Binder variants against UPF0102 protein EI427_09145

The target was UPF0102 protein EI427_09145 from Flammeovirga.

Target sequence: MRSINTTAQKRFGTNGENIASKYLIDKGYTLLKRNYKYSYNEIDIICKKDRFLVFVEVKTRSSNDFGFPENHVSKKQINNITNAAIHYMETNNNSNYLVRYDIISITYTSNTIDIKHIEDAFY

Starting minibinder sequence: SEKLFIRLNADFLGVRKLVFRGEPEMIEPLEKMAKAVEPFVEQGNPVAKELYPMILEAIEEGKELYAQ

Predicted starting complex, target first:
């Protein structure tokens, strides 16, 4: 078991969440929560802007990654994310917002960071 | 209640996604959602006033999609 790879992946993912957070603030979002856990799901970022309460999944990749951002969301994933969002909203009394689900994809290349924000990823 | 509305609000986009992904049987759940949201519109809930037309549009668009 290689703990170095696990540590690097955690730092890589955490750095991506920091980048996504700064991106969202720059775009006028108010950050409310990070790494919210409920049941078998974690919501990376919860934020708001205008009349939307937005639940964000952050995906990070290096230039050597063969994986691509997926727009396809499984029925099970829809249910899991929705249940986590409901739990957050009930716990925090956030009933005055329309709900939206977003993906932020961050790709590291040698000298650049590419940020792709997919608003309303369930649409 | 507030808990019911929270669930309706959070569920809508996922159900709509399933309709447009090829699950026409999910149109009936959208119709049930519209009926369940209606009392919140009548009570003056501002989010419900925005959500209700969105649900109705999704139902109409879904029915048009599968009518052919």

All structures and binding changes described here were predicted by computation, and none was measured.

The first variant was E2->V + R21->Y, both in binder helix 1. E2 had hydrogen-bonded to target S95, and R21 to the backbone of target V73. The prediction classed the pair as strongly affinity-reducing relative to the starting design. No reliable bound arrangement emerged. Losing the hydrogen bonds may have loosened both ends of the helix, but the two effects could not be separated.

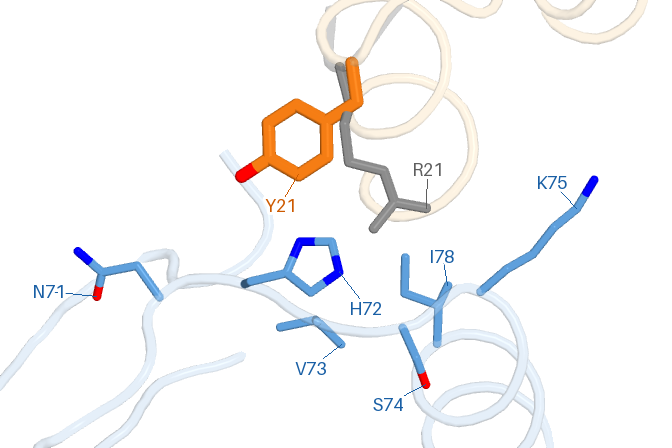
R21->Y overlaid on the earlier pose near target H72, V73 and K75, with the old side chain gray, the new one orange and target residues blue. These views use one predicted model apiece and draw its polar contacts as dashes; the description keeps to bonds found in a majority of the models.

R16->V + K17->L replaced neighboring basic residues in helix 1. R16 had formed a salt bridge with target D120 and rested against Y123, while K17 lay against target F122 and Y123 and hydrogen-bonded to the latter's backbone. This binder was predicted to hold the target far more loosely than the start. Its placement was uncertain. Shorter hydrocarbon side chains presumably could not replace the polar interactions with the target's C-terminal loop.

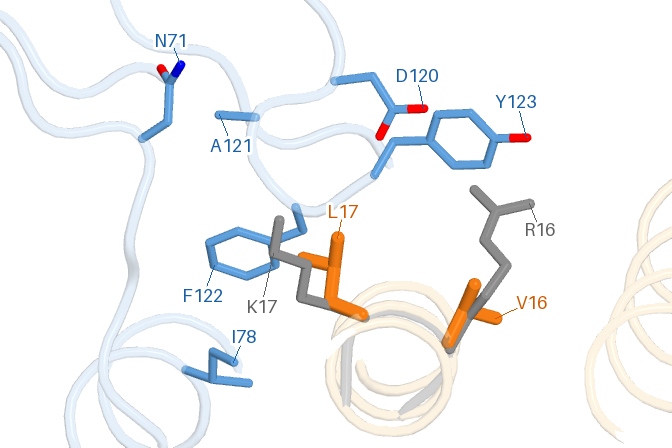
R16->V + K17->L overlaid on the earlier pose, with target D120, F122 and Y123.

A10->L enlarged a helix 1 residue that sat against target I86 and made a backbone hydrogen bond to target Y101. The variant's predicted engagement with the target faded sharply, and the starting design stayed. The complex had no well-defined pose. Leucine probably needed more room than was available where the helix ran so close to the target.

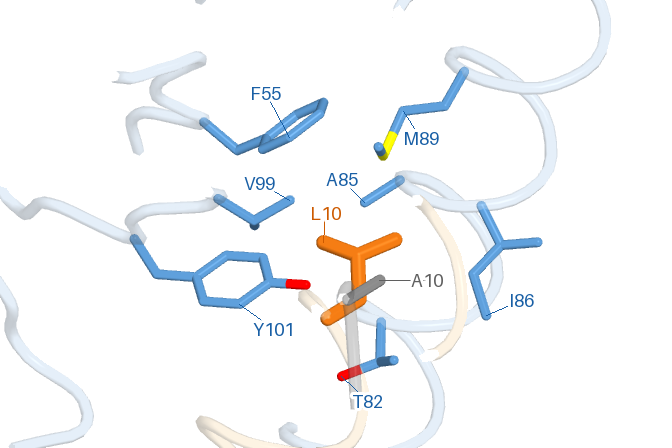
A10->L overlaid on the earlier pose, among target I86, M89, V99 and Y101.

E2->H + L51->W altered the helix 1 hydrogen bond partner of target S95 and a helix 3 residue touching target L98. The modelled interface bound far worse than that of the start. New contacts could not be assigned with confidence. The bulky tryptophan may have crowded target L98, although the histidine could also have contributed.

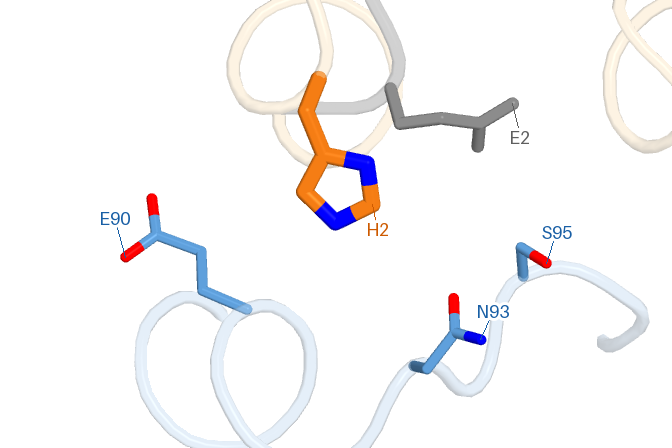
E2->H beside target E90, N93 and S95.

D11->F put an aromatic ring on helix 1 where aspartate had only grazed target T82 and I86. Predicted affinity declined steeply from the start. The binder found no dependable position on the target. Although target I86 offered a hydrophobic surface, a large, rigid ring may not have fitted beside it.

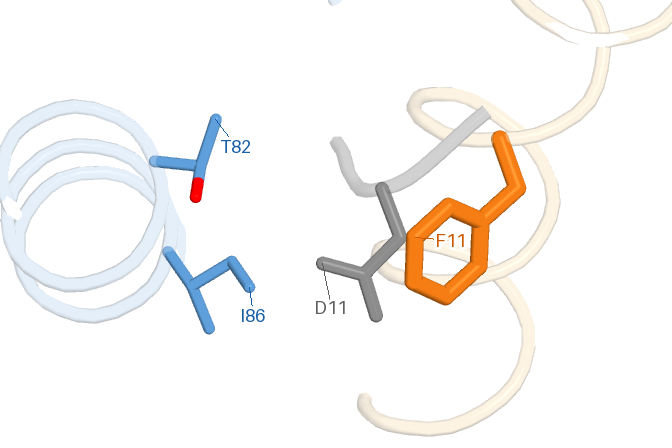
D11->F with target T82 and I86.

I6->Y changed a helix 1 residue nestled among target I86, M89, E90 and S95. In predicted binding, the mutation left the binder inferior to the starting design. The bound geometry was unresolved. Tyrosine's length and polar hydroxyl may have suited this patch less well than a compact aliphatic side chain.

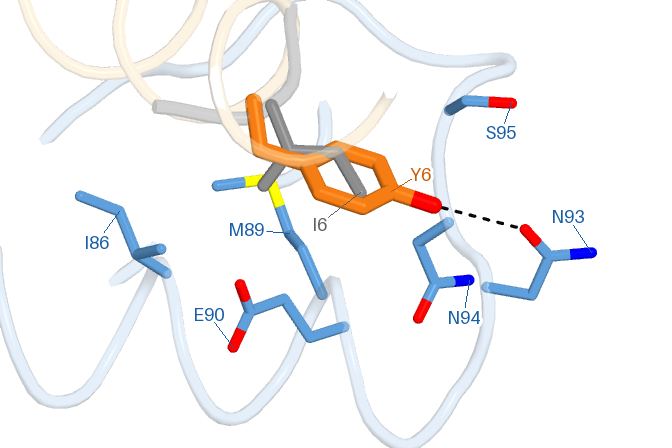
I6->Y among target I86, M89, E90 and S95.

R7->E reversed the charge of a helix 1 residue that leaned on target I86. The mutation was computed to be strongly affinity-reducing and was dropped. No trustworthy pose resulted. Glutamate offers less hydrocarbon for packing than arginine, and its charge may have been unwelcome near target E90.

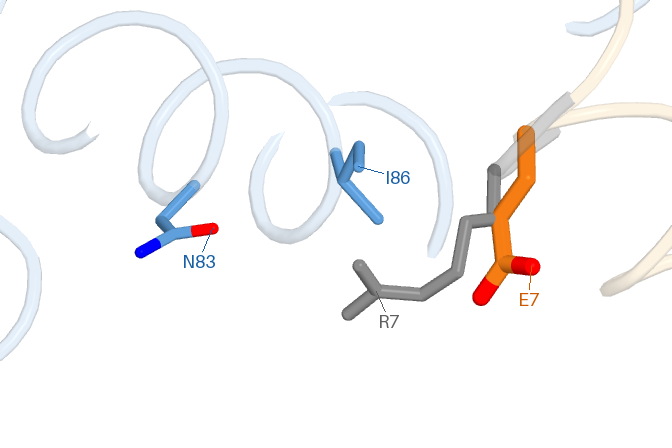
R7->E with target N83 and I86.

D11->Q returned to the helix 1 aspartate at the edge of target T82 and I86. This binder was predicted to bind more tightly than the start and became the best design so far. Q11 now packed against both target residues. Its extra methylene probably supplied the reach, while a flexible, neutral amide could fit where the phenylalanine ring apparently could not. Q11 was carried forward.

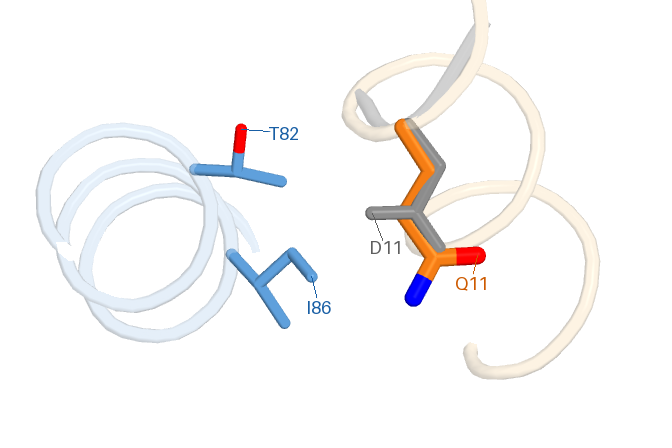
D11->Q with target T82 and I86.

E2->S + L13->M was made in helix 1 of the Q11 design. E2 had touched and hydrogen-bonded to target S95, and L13 had lain against target Y101 and F122. Engagement with the target faded in the prediction, so neither mutation was kept. S2 made no lasting contact, and M13 only brushed target V99 and D120. Elsewhere, binder M54 gained contact with target L98, while binder K17 lost target I78. Either the missing hydrogen bond or the lost packing against the aromatic pair could have explained the decline.

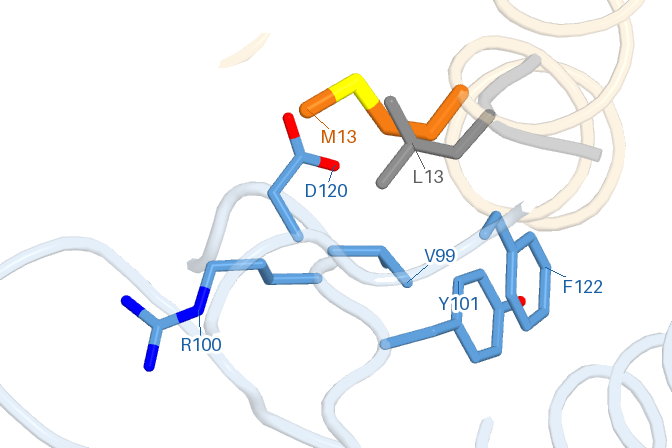
L13->M near target V99, Y101, D120 and F122.

N9->W replaced a helix 1 asparagine that hydrogen-bonded to the backbone of target Y97 and V99 and also packed against V99. The computed interface bound far worse than that of the best design so far. The binder could not be placed reliably. Asparagine's small amide can both donate and accept hydrogen bonds along an exposed backbone, a pairing that tryptophan was unlikely to reproduce.

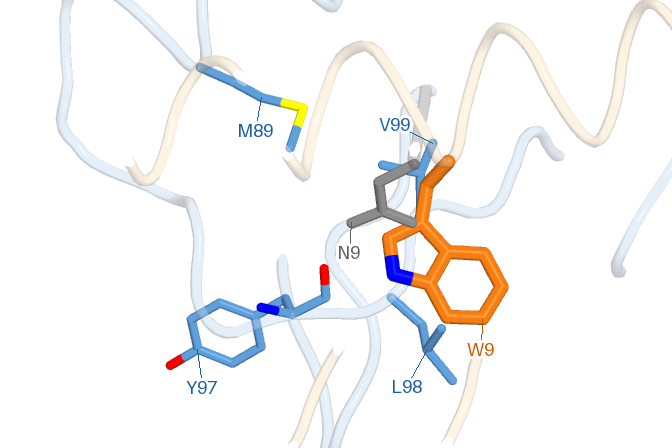
N9->W overlaid on the earlier pose, with target M89, Y97, L98 and V99.

I6->F + R7->V changed adjacent helix 1 positions. In the Q11 design, I6 touched target M89, E90 and S95, while R7 lay on target I86 and formed a salt bridge with E90. Predicted affinity fell far below that design's. No convincing complex formed. An aromatic ring at binder position 6 and the loss of R7 both echoed earlier setbacks, and either may have been responsible.

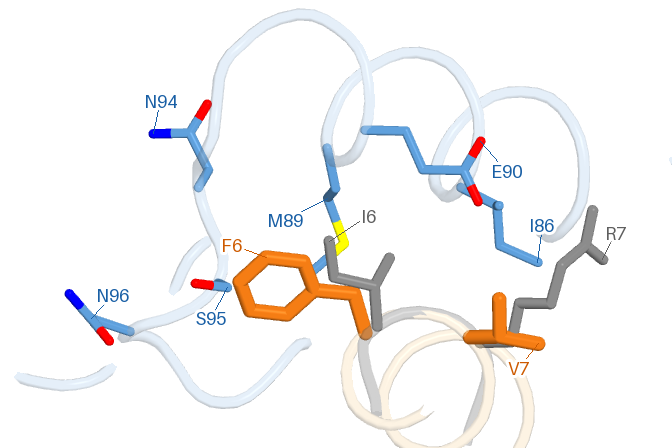
I6->F + R7->V overlaid on the earlier pose, near target I86, M89, E90 and S95.

L13->P + R21->Q altered the helix 1 residues that met target Y101 and F122 and the backbone of target V73, respectively. In predicted binding, the pair made the binder far superior to the best design so far, and both mutations were carried forward with Q11. P13 retained the aromatic contacts. Q21 kept the backbone hydrogen bond and added packing against target H72, and binder M54 gained contact with target L98. Proline often disrupts helices, but its compact ring may have fitted closely here, while glutamine removed a positive charge near target K75. Neither mutation was tested alone, so the gain belonged to the pair.

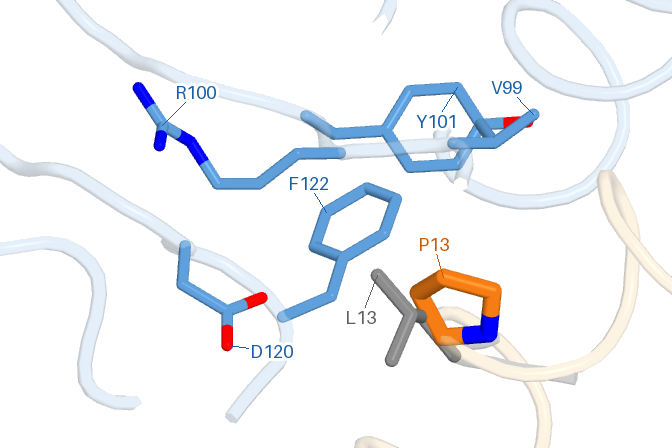
L13->P near target V99, Y101 and F122.

P13->M exchanged the helix 1 proline resting on target Y101 and F122 for a longer, flexible residue. The prediction classed it as affinity-reducing, and proline stayed. M13 kept both contacts and reached target Y123, while binder K17 gained a hydrogen bond to the backbone of target N71. The contacts therefore did not explain the loss. Proline's shape or rigidity may have mattered more than reach.

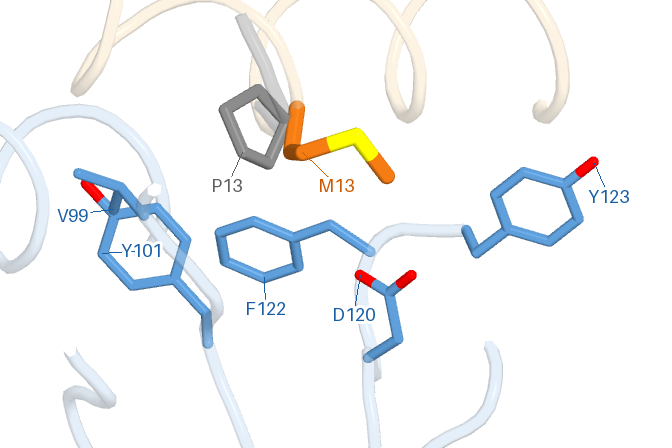
P13->M with target Y101, F122 and Y123.

L18->E introduced a charge into helix 1 where leucine had packed against target K75 and I78. The binder was expected to hold the target far more loosely than the best design so far. Its docking was uncertain. A salt bridge to the lysine might have seemed plausible, but the site probably needed a nonpolar partner for the isoleucine and the lysine's hydrocarbon stem.

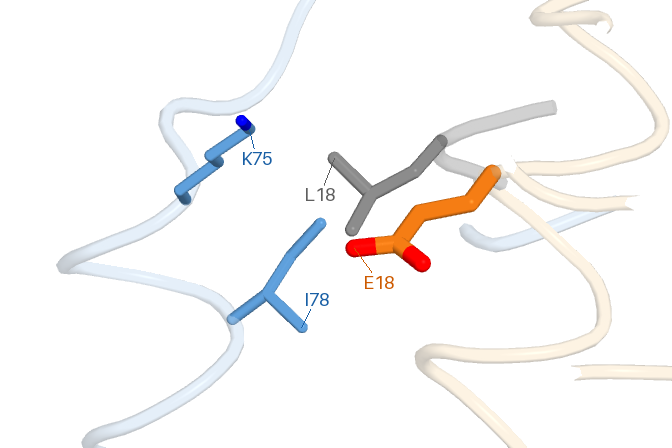
L18->E overlaid on the earlier pose, with target K75 and I78.

L18->Y + E61->D changed the same leucine, along with a helix 3 glutamate that only skimmed target Y123. Modelled engagement faded sharply, and both mutations were discarded. Y18 lay against target Y123 instead of K75 and I78, and D61 had no stable contact. Binder K17 also picked up Y123, but binder P13 lost target F122, and binder Q21 lost target H72 and V73. This suggested that the whole binder had shifted, possibly to accommodate the tyrosine, though that mutation was not isolated.

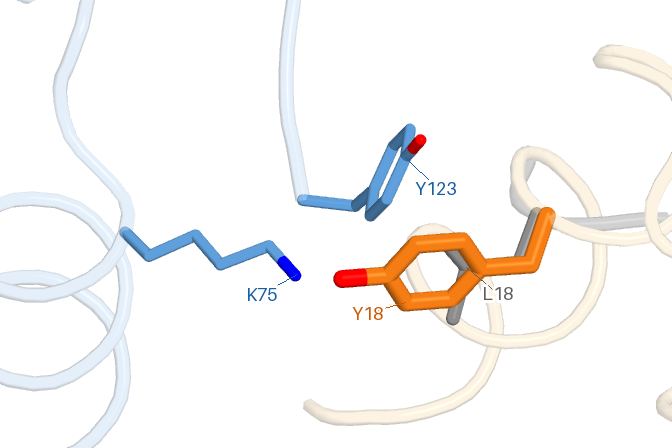
L18->Y with target K75 and Y123, the old binder overlaid on the new pose.

G14->L + Q21->A enlarged one helix 1 residue and trimmed another. G14 had made marginal contact with target I78 and F122, while Q21 touched target H72 and hydrogen-bonded to the V73 backbone. The interface was predicted to bind worse than that of the best design so far. L14 packed against target I78 and Y101, and A21 against target Y123. Binder K17 left target I78 to touch D120 and hydrogen-bond to its backbone, while binder P13 and R16 lost their packing with target F122 and Y123, respectively. The added bulk, the missing amide or both may have displaced the helix.

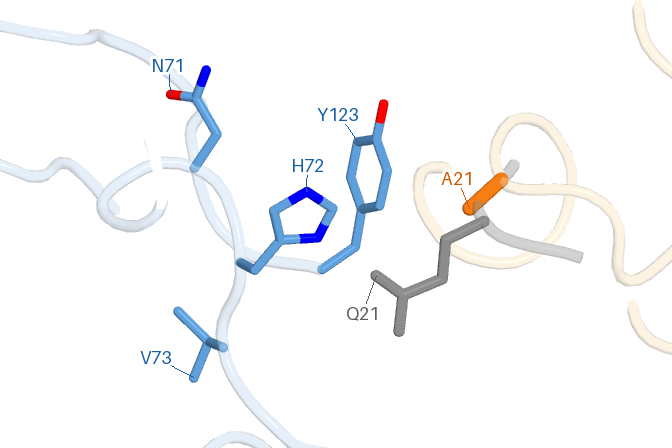
Q21->A with target N71, H72, V73 and Y123.

I6->A + R16->S shortened two helix 1 side chains. I6 had contacted target M89 and E90. R16 had formed a salt bridge with target D120, hydrogen-bonded to the F122 backbone and lain against Y123. Computed affinity declined greatly, and the pair was dropped. No clear binding mode remained, plausibly because hydrophobic packing and a charged anchor were removed together.

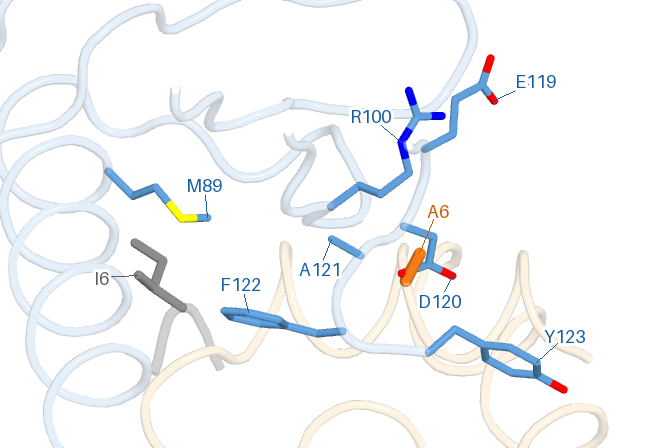
I6->A overlaid on the earlier pose, with target M89, R100, D120 and F122.

E23->I + E50->D changed two acidic residues. E23, in a binder loop, had formed a salt bridge with target K75. E50, in helix 3, had paired with target R51 and touched L98. Predicted binding was on par with the best design so far, which was retained. I23 made only slight contact with K75, whereas D50 preserved both interactions. The loop salt bridge thus appeared dispensable, perhaps because exposed ion pairs compete with water, although offsetting effects remained possible.

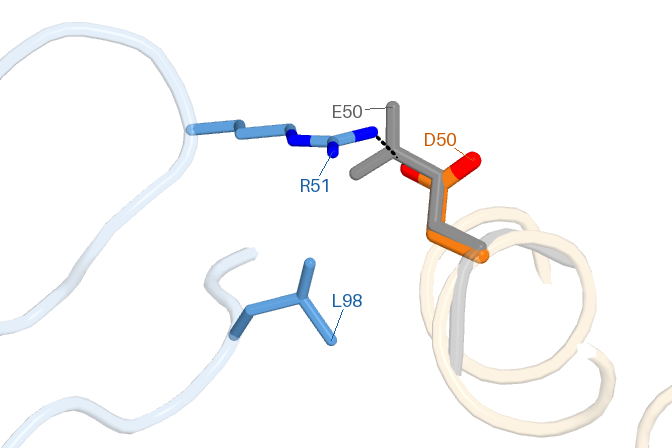
E50->D with target R51 and L98.

I6->R + R16->V put a charge at the helix 1 position facing target M89 and E90, and a small hydrophobic residue at the one engaging target D120, F122 and Y123. The prediction classed the pair as strongly affinity-reducing, and it was not kept. The bound position could not be established. Valine could not form the D120 salt bridge, and any attraction between binder R6 and target E90 apparently failed to compensate for what was lost.

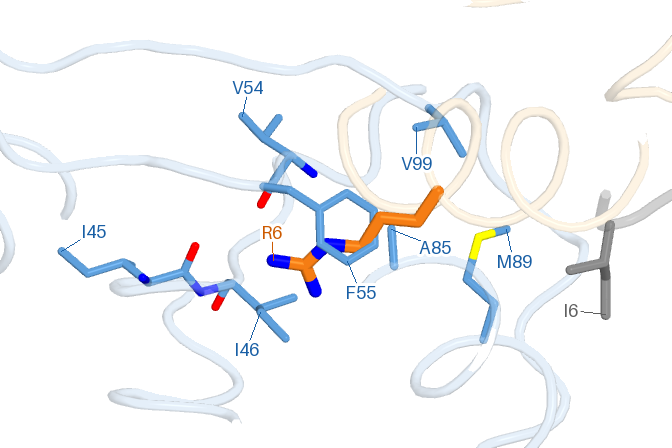
I6->R overlaid on the earlier pose, with target F55, A85, M89 and V99.

The best design overall carried D11->Q + L13->P + R21->Q. It was predicted to bind far better than the start, with a confidently modelled interface.

Final sequence: SEKLFIRLNAQFPGVRKLVFQGEPEMIEPLEKMAKAVEPFVEQGNPVAKELYPMILEAIEEGKELYAQ

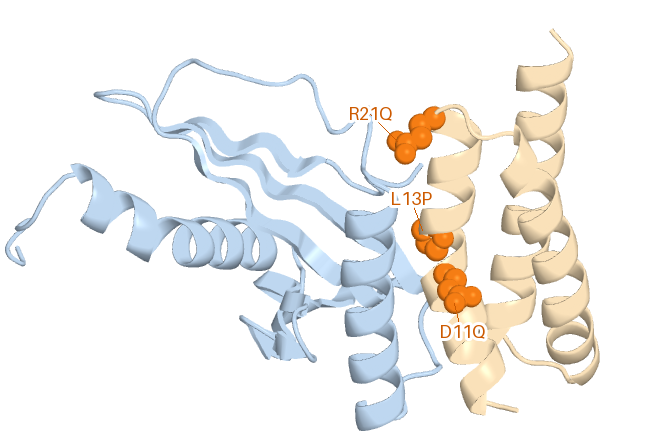
The whole final complex, with the target pale blue, the binder pale orange and the side chains that differ from the start as orange spheres.

The predictions favored a binder whose helix 1 fitted closely against the target. Along the target helix bearing T82, I86, M89 and E90, that meant aliphatic I6, long and basic R7, small A10 and neutral, flexible Q11 on the binder. Exposed target backbone was met by amides, with binder N9 at target Y97 and V99, and binder Q21 at target V73. Compact P13 suited target Y101 and F122, and nonpolar L18 covered target K75 and I78. Binder R16 paired with target D120, while binder K17 reached target I78, F122 and the E70 backbone. The support for R16, K17 and Q21 came only from paired mutations.

Binder helix 3 supplied a second surface, with hydrophobic V47, L51 and M54 around target L98 and an acidic residue at position 50 facing target R51. Aspartate appeared adequate there, and the salt bridge from binder E23 seemed optional.

The predictions argued against aromatic rings at binder positions 6, 9 and 11, extra bulk at 10, methionine at 13, and negative charge at 7 or 18. Variants that removed R16 or enlarged G14, L18 or L51 also fared poorly, each alongside another mutation. Overall, they favored modestly sized side chains that preserved the helix's fit and its hydrogen bonds to the target backbone.